The target is an AsnC family transcriptional regulator from Micrococcaceae.

Target sequence: MATSKPTRELDGLDAEILLALVEEPDATTVSLAQRLSVSRNTIQARLQKLNDGVLESFQRRITPRALGYEVTAFMNASIRQGYDKQTMQALSEIPEIMEIFATTGDADLRLTIAATSPEDLYRVNHLILDIPGIVRTSTAVVLREFLGYRTKPLLERIAE

Starting binder sequence: MLEVEVTKKQAFKAMEKLIERKIPFTIDMEKDPDGKGFEATLFIYDPDVSEPEVLNIDPSKDN

A model of the two together, with the target as the first chain:
């Protein structure tokens, strides 16, 4: 008689630790322990858990603009049937592709691309089209970021 | 919406202008059937933009 209840991966203390780090990324385990009225060992254990599967790598914090990549584009790509594995391998070797998603909808893939200029974006688009499994692409350039990436409001719901 | 077929040189010049003016667009590209080249089409989502403006063609300018 085993019952399996779905639980959130994060509890309230996890959420409070993460909210504190959103505000003070350099907060020490000592300061977190004091703020949240728990032991340092508890904080260390929770941070170890969070770094395994919750927190993404440090590279997510580096803006491509600081690296000279001032153009961001979203590309939809259509893949010829039977070419998925070769296409994904070839795409993974293009540094300007920051992420790739398989999506529902009209296209097979959605890519996020960083380029130094519109001419550089055209070059990257051409490299992608040269991949035998790529049939067509449709690319939109980011003109403005009205709302940046954020998880704080979702986190606040969990912290209650 | 304006739909314009473009050459390589036209494409990146048009994109530079559209980005600077913050005019929304997409660029669609696909291989020719023979795989030796590809075609590019701009879709521009601004009713005030004209094809001569995108391609930098103004035949009335030298009259």
């Amino acid at each position: 008689m085993a019952t399996s209840k779905p639980t959130r991966e994060l509890d309230g203390l996890d959420a409070e630790i993460l909210l504190a780090l959103v505000e003070e990324p350099d907060a020490t385990t000592v300061s977190l322990a004091q703020r949240l009225s728990v032991s340092r060992n508890t904080i260390q254990a929770r941070l170890q858990k969070l770094n395994d599967g919750v927190l993404e790598s440090f590279q997510r914090r580096i803006t491509p603009r600081a690296l000279g990549y001032e153009v961001t584009a979203f590309m939809n790509a259509s893949i010829r049937q039977g070419y998925d594995k070769q296409t994904m391998q070839a795409l993974s070797e293009i540094p300007e592709i920051m992420e790739i998603f398989a999506t529902t909808g009209d296209a097979d893939l959605r890519l996020t691309i960083a380029a130094t200029s519109p001419e550089d974006l055209y070059r990257v688009n051409h490299l992608i089209l040269d991949i035998p499994g790529i049939v067509r692409t449709s690319t939109a350039v980011v003109l403005r970021e009205f709302l940046g990436y954020r998880t704080k409001p979702l986190l606040e719901r969990i912290a209650e | 919406m304006l739909e314009v077929e473009v050459t390589k040189k036209q494409a990146f010049k048009a994109m530079e202008k559209l980005i600077e003016r913050k005019i929304p667009f997409t660029i669609d590209m696909e291989k020719d059937p023979d795989g030796k080249g590809f075609e590019a089409t701009l879709f521009i989502y601004d009713p005030d933009v004209s094809e001569p403006e995108v391609l930098n063609i103004d035949p009335s300018k030298d009259n």

All structures and effects below are computed rather than measured, with each effect judged by a score for the predicted interface.

The first design, K22R, ranks level with the starting sequence, which remains the parent. In a binder loop, Lys22 rests against target Arg144, whereas Arg22 hydrogen-bonds to the backbone of target Leu143. Binder Glu30 also loses its salt bridge to target Arg136, at no apparent net cost.

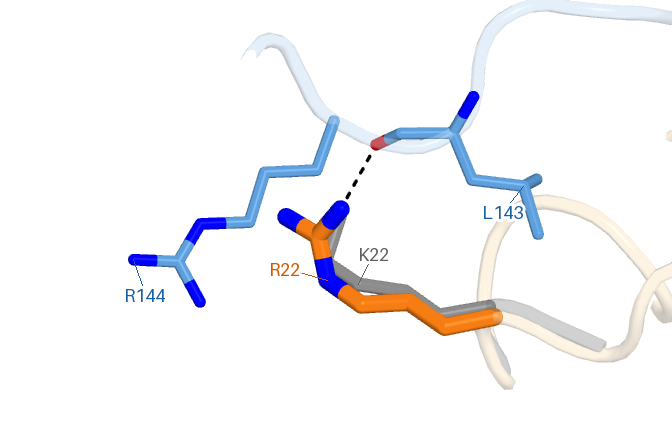
K22R beside target Leu143 and Arg144, with the old side chain gray, the new one orange and target residues blue. These views use one predicted model apiece and draw its polar contacts as dashes; the text counts only contacts that most of the models share.

Together, M15K and K22F are predicted to bind far worse and are discarded. In the binder's first helix, Lys15 gives up the packing of Met15 against target Tyr122, and Ala11 loses that ring too. Binder Phe22 only grazes target Leu143, where lysine leaned on Arg144. Lost packing may explain the drop, but neither substitution is isolated.

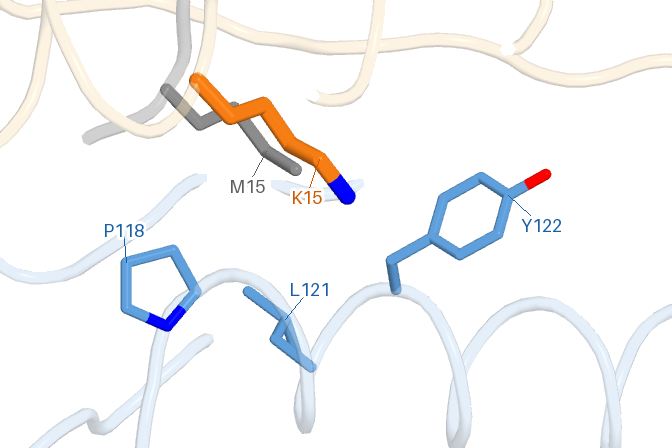
M15K near target Pro118, Leu121 and Tyr122.

The design with K17I and I27F ranks better and becomes the parent sequence. Binder position 17, in the first helix, has no lasting target contact before or after. On the second strand, Phe27 keeps isoleucine's backbone hydrogen bond to target Thr139 and its packing against Tyr122. Binder Lys31 gains a hydrogen bond to the target Pro132 backbone, while binder Met15 leaves Tyr122. An aromatic ring may suit the tyrosine, although the gain belongs to the pair.

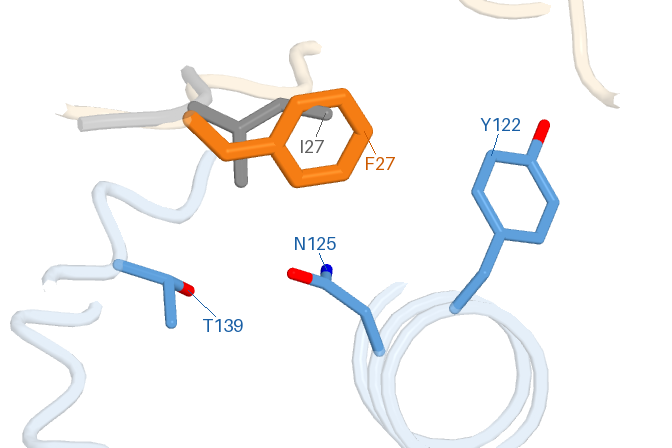
I27F with target Tyr122, Asn125 and Thr139.

F27L with F38L is predicted to be tolerated, without displacing the parent sequence. Binder Leu27 holds the backbone bond to target Thr139 but no longer packs against Tyr122. On the binder's third strand, Leu38 covers target His126 and Leu129 as phenylalanine does. Neither position appears to require an aromatic ring.

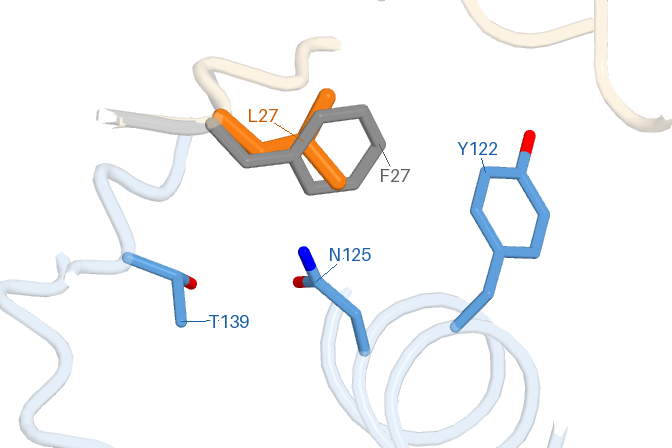
F27L alongside target Tyr122, Asn125 and Thr139.

Applied to the current parent sequence, K22R leaves the ranking essentially unchanged and is not kept. Binder Lys22 lies against target Leu143 and Arg144, while Arg22 loses this packing and places its positive charge near Arg144. The potential repulsion seems to matter little at this loop.

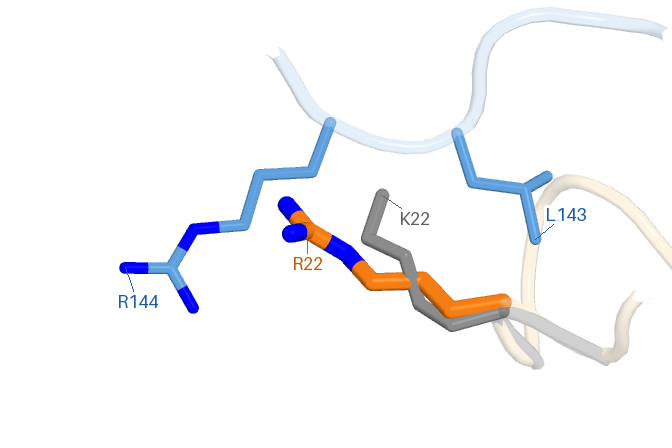
K22R with target Leu143 and Arg144.

The combination of F27I and E53L is inferior by the score. Binder loop position 53 makes no consistent target contact in either form, and Ile27 retains the contacts with target Tyr122 and Thr139. Further along the strand, Lys31 loses hydrogen bonds to the backbone of target Pro132 and Val135. This design cannot separate the two substitutions, and both are dropped.

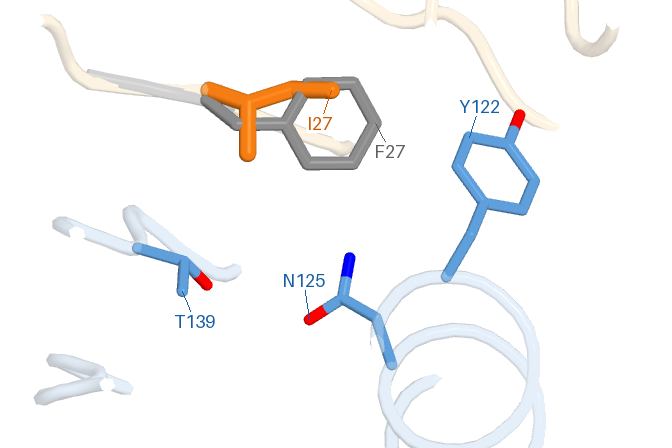
F27I near target Tyr122, Asn125 and Thr139.

E16R is predicted to be neutral, so the parent sequence stands. Like glutamate, Arg16 in the binder's first helix touches target Pro118, and it adds a salt bridge to Glu119. Binder Phe12 also reaches target Tyr122. The complementary charge brings no clear benefit, perhaps because water competes for the charged groups.

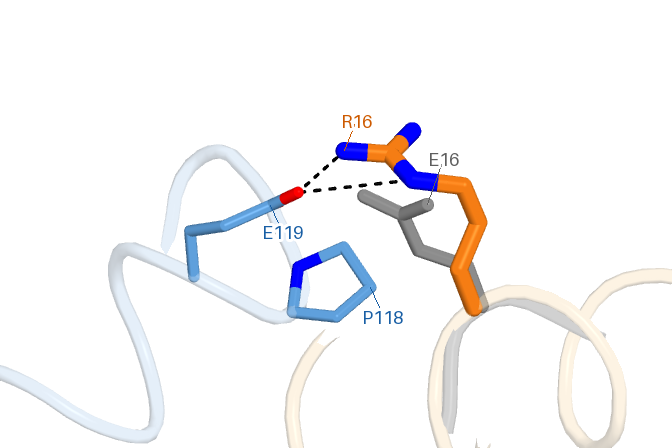
E16R beside target Pro118 and Glu119.

D28E ranks about the same as the parent sequence and is set aside. On the binder's second strand, the longer acid trades a hydrogen bond to target Ser138 for a salt bridge to Arg136, still resting against Ser138. Binder Met29 adds contact with target His126. One polar interaction plausibly compensates for the other.

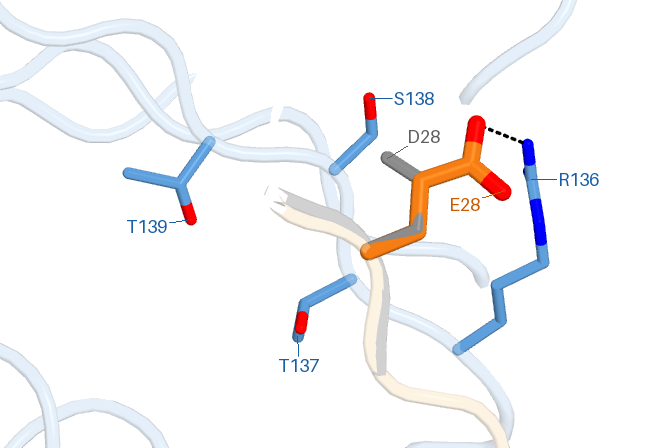
D28E with target Arg136, Thr137, Ser138 and Thr139.

With I19F, the design is predicted to bind worse and is rejected. Ile19 in the binder's first helix sits against target Val141, and phenylalanine extends this contact to Val71 and Pro118. Binder Lys22, however, loses its packing against target Arg144. The ring may be too bulky for this hydrophobic patch, touching more of it while disturbing the neighboring loop.

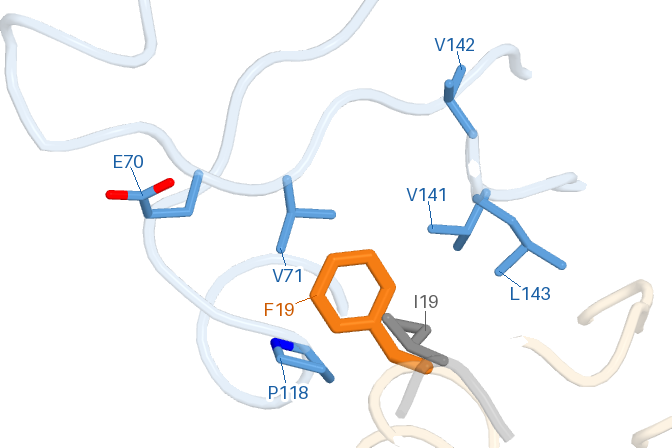
I19F among target Val71, Pro118, Val141 and Leu143.

K31G is predicted to be damaging, and lysine stays. From the binder's second strand, Lys31 hydrogen-bonds to the backbone of target Leu129, Ile131, Pro132 and Ile134, despite the like charge of target Arg80 nearby. It also packs against Leu129 and pairs its main chain with target Val135. Glycine merely brushes Leu129 and Val135. A lysine amine suits the free carbonyls at the end of a helix, so its removal is a plausible cause, as is added strand flexibility.

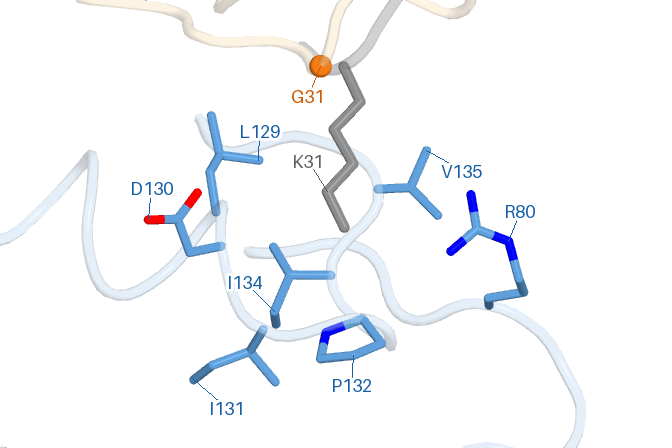
K31G with target Arg80 and the stretch around Leu129, Pro132 and Val135.

K31R ranks on a par with the parent sequence and is not adopted. Of the contacts made by binder Lys31, arginine keeps only hydrogen bonding to the target Leu129 backbone. The full network therefore seems dispensable, and a long, positive hydrogen-bond donor may suffice.

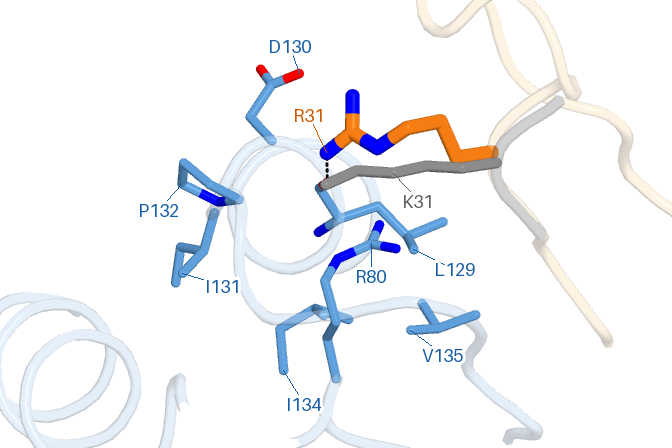
K31R near target Arg80, Leu129, Ile131, Pro132 and Ile134.

Pairing F27I with F38L ranks worse, and neither is retained. Both binder residues keep their target partners, Tyr122 and Thr139 for Ile27, and His126 and Leu129 for Leu38. Binder Phe12 and Met15 gain packing with target Tyr122, and binder Thr26 with Ala140, while binder Lys22 and Lys31 lose target Arg144 and Pro132, respectively. These mixed changes give no clear explanation. The tolerated F27L and F38L design differs only at position 27, however, which implicates isoleucine.

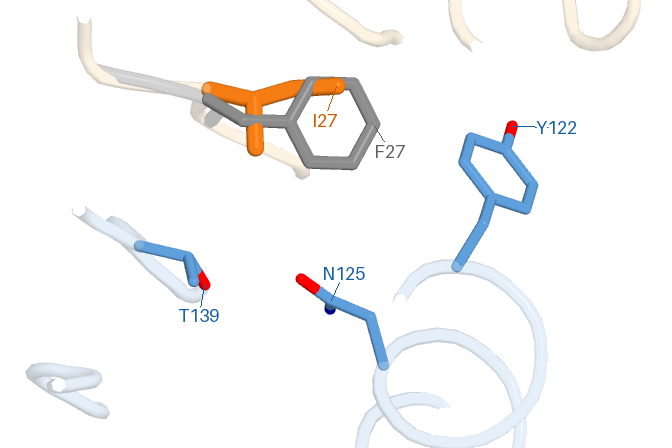
F27I beside target Tyr122, Asn125 and Thr139.

A design carrying K31P and F38V is predicted to bind worse and is discarded. Binder Val38 still meets target His126 and Leu129. Binder Pro31 rests on Leu129 but forms none of lysine's hydrogen bonds. Proline has neither a side-chain amine nor a backbone NH, which could explain the decline, although the smaller valine may contribute.

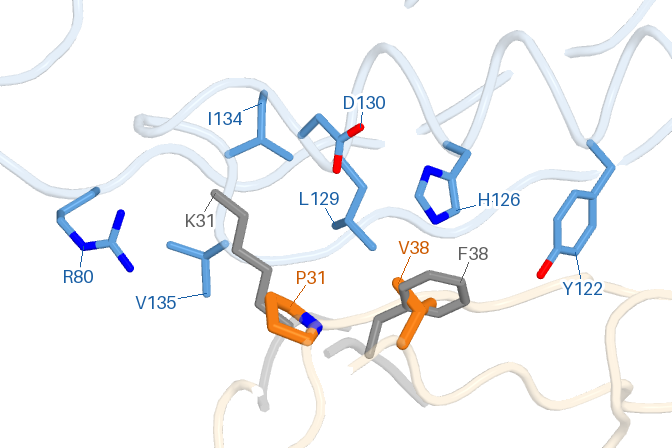
K31P and F38V with target Tyr122, His126, Leu129 and Val135.

M15E is predicted to be tolerated but is not carried forward. In this parent sequence, binder position 15 only skims target Pro118, whether as methionine or glutamate, which may be why a charge is accepted. Binder Lys31 loses its bond to the target Pro132 backbone without evident penalty.

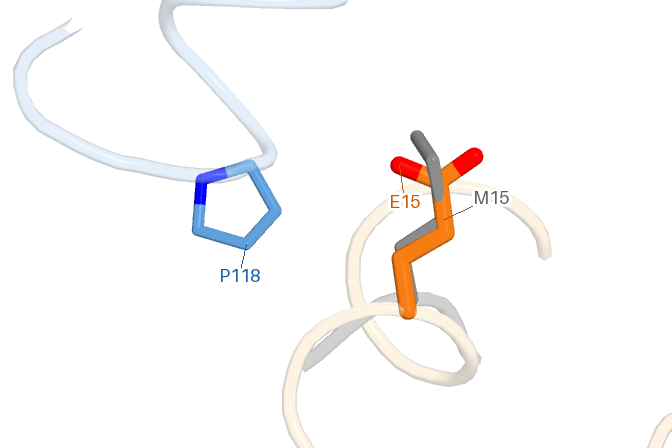
M15E beside target Pro118.

F12I is predicted to be advantageous and enters the parent sequence. In the binder's first helix, Phe12 lies against target Pro118 and Glu119, whereas Ile12 meets Glu119 and Tyr122. The compact hydrophobic side chain may fit this face of the target helix more closely. Reaching Tyr122 is unlikely to be the whole reason, since Phe12 does so in earlier designs that bring no gain.

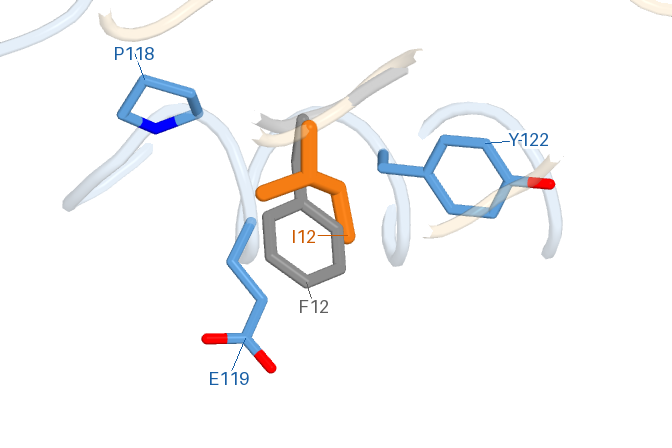
F12I with target Pro118, Glu119 and Tyr122.

On its own, F27I is inferior by the score, so phenylalanine remains. Binder Ile27 keeps the backbone bond to target Thr139 but packs against that residue instead of Tyr122. Binder Lys31 loses its main-chain pairing with target Val135, and new packing from binder Met15 and Ile19 against the target helix does not compensate. Since leucine is tolerated in an earlier design without Tyr122 packing, isoleucine's branching close to the backbone may be the liability.

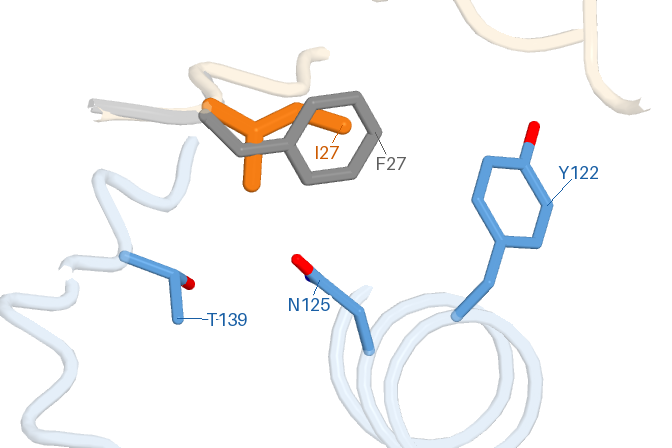
F27I alongside target Tyr122, Asn125 and Thr139.

I23V makes no appreciable difference to the ranking, and the parent sequence is kept. Either side chain in this binder loop makes only glancing contact with target Leu143, so shortening it probably removes little from the interface.

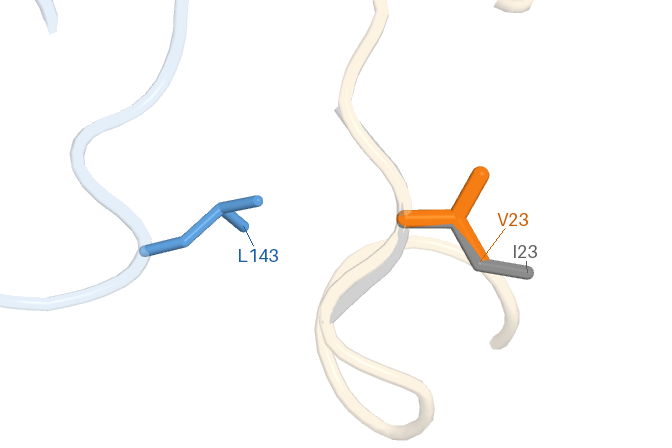
I23V near target Leu143.

K8L is predicted to be severely damaging and is rejected. Both lysine and leucine pack against target Tyr122 from the binder's first helix, and binder Ile19 gains contact with target Pro118, so the contacts do not explain the loss. Lysine's charge or reach may matter.

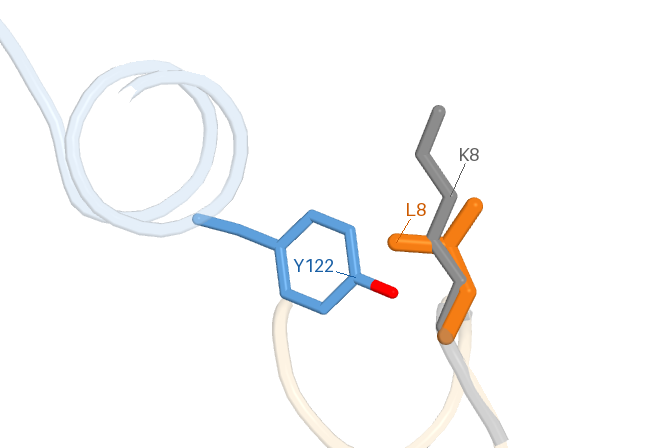
K8L beside target Tyr122.

The best design overall carries F12I, K17I and I27F. It ranks far better than the starting sequence, and its interface is predicted with confidence.

Final binder sequence: MLEVEVTKKQAIKAMEILIERKIPFTFDMEKDPDGKGFEATLFIYDPDVSEPEVLNIDPSKDN

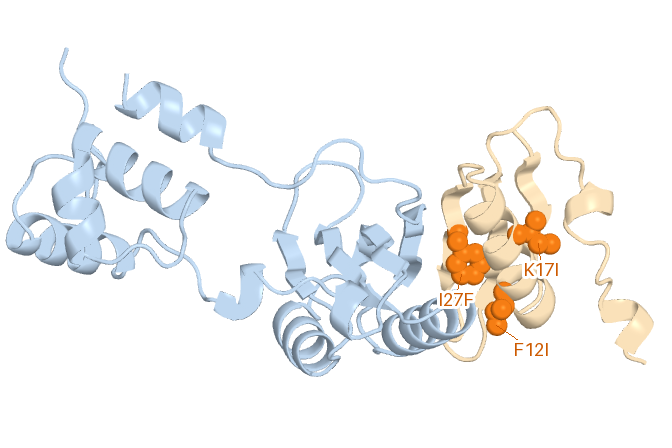
The final complex, with the target pale blue, the binder pale orange and side chains that differ from the start shown as orange spheres.

The predictions favor a binder that pairs a strand with the target and surrounds target Tyr122 with side chains. Binder positions 27, 29 and 31 make the backbone pairing with target Thr139, Thr137 and Val135. Binder Lys8, Ala11, Ile12, Phe27, Met29 and Phe38 gather around Tyr122, while binder Ile19, Pro24 and Phe25 cover the hydrophobic patch at target Val141 and Leu143.

Within the binder, the favored side chains are lysine at position 8, isoleucine rather than phenylalanine at 12 and 19, and a long, positive hydrogen-bond donor at 31. Positions 27 and 38 suit phenylalanine, with leucine tolerated when placed at both. The predictions argue against leucine at 8, isoleucine at 27 and glycine at 31, and against the pairs M15K with K22F and K31P with F38V. New salt bridges from positions 16 and 28 bring no predicted gain, suggesting that side-chain fit near target Tyr122 offers more than added charge pairs.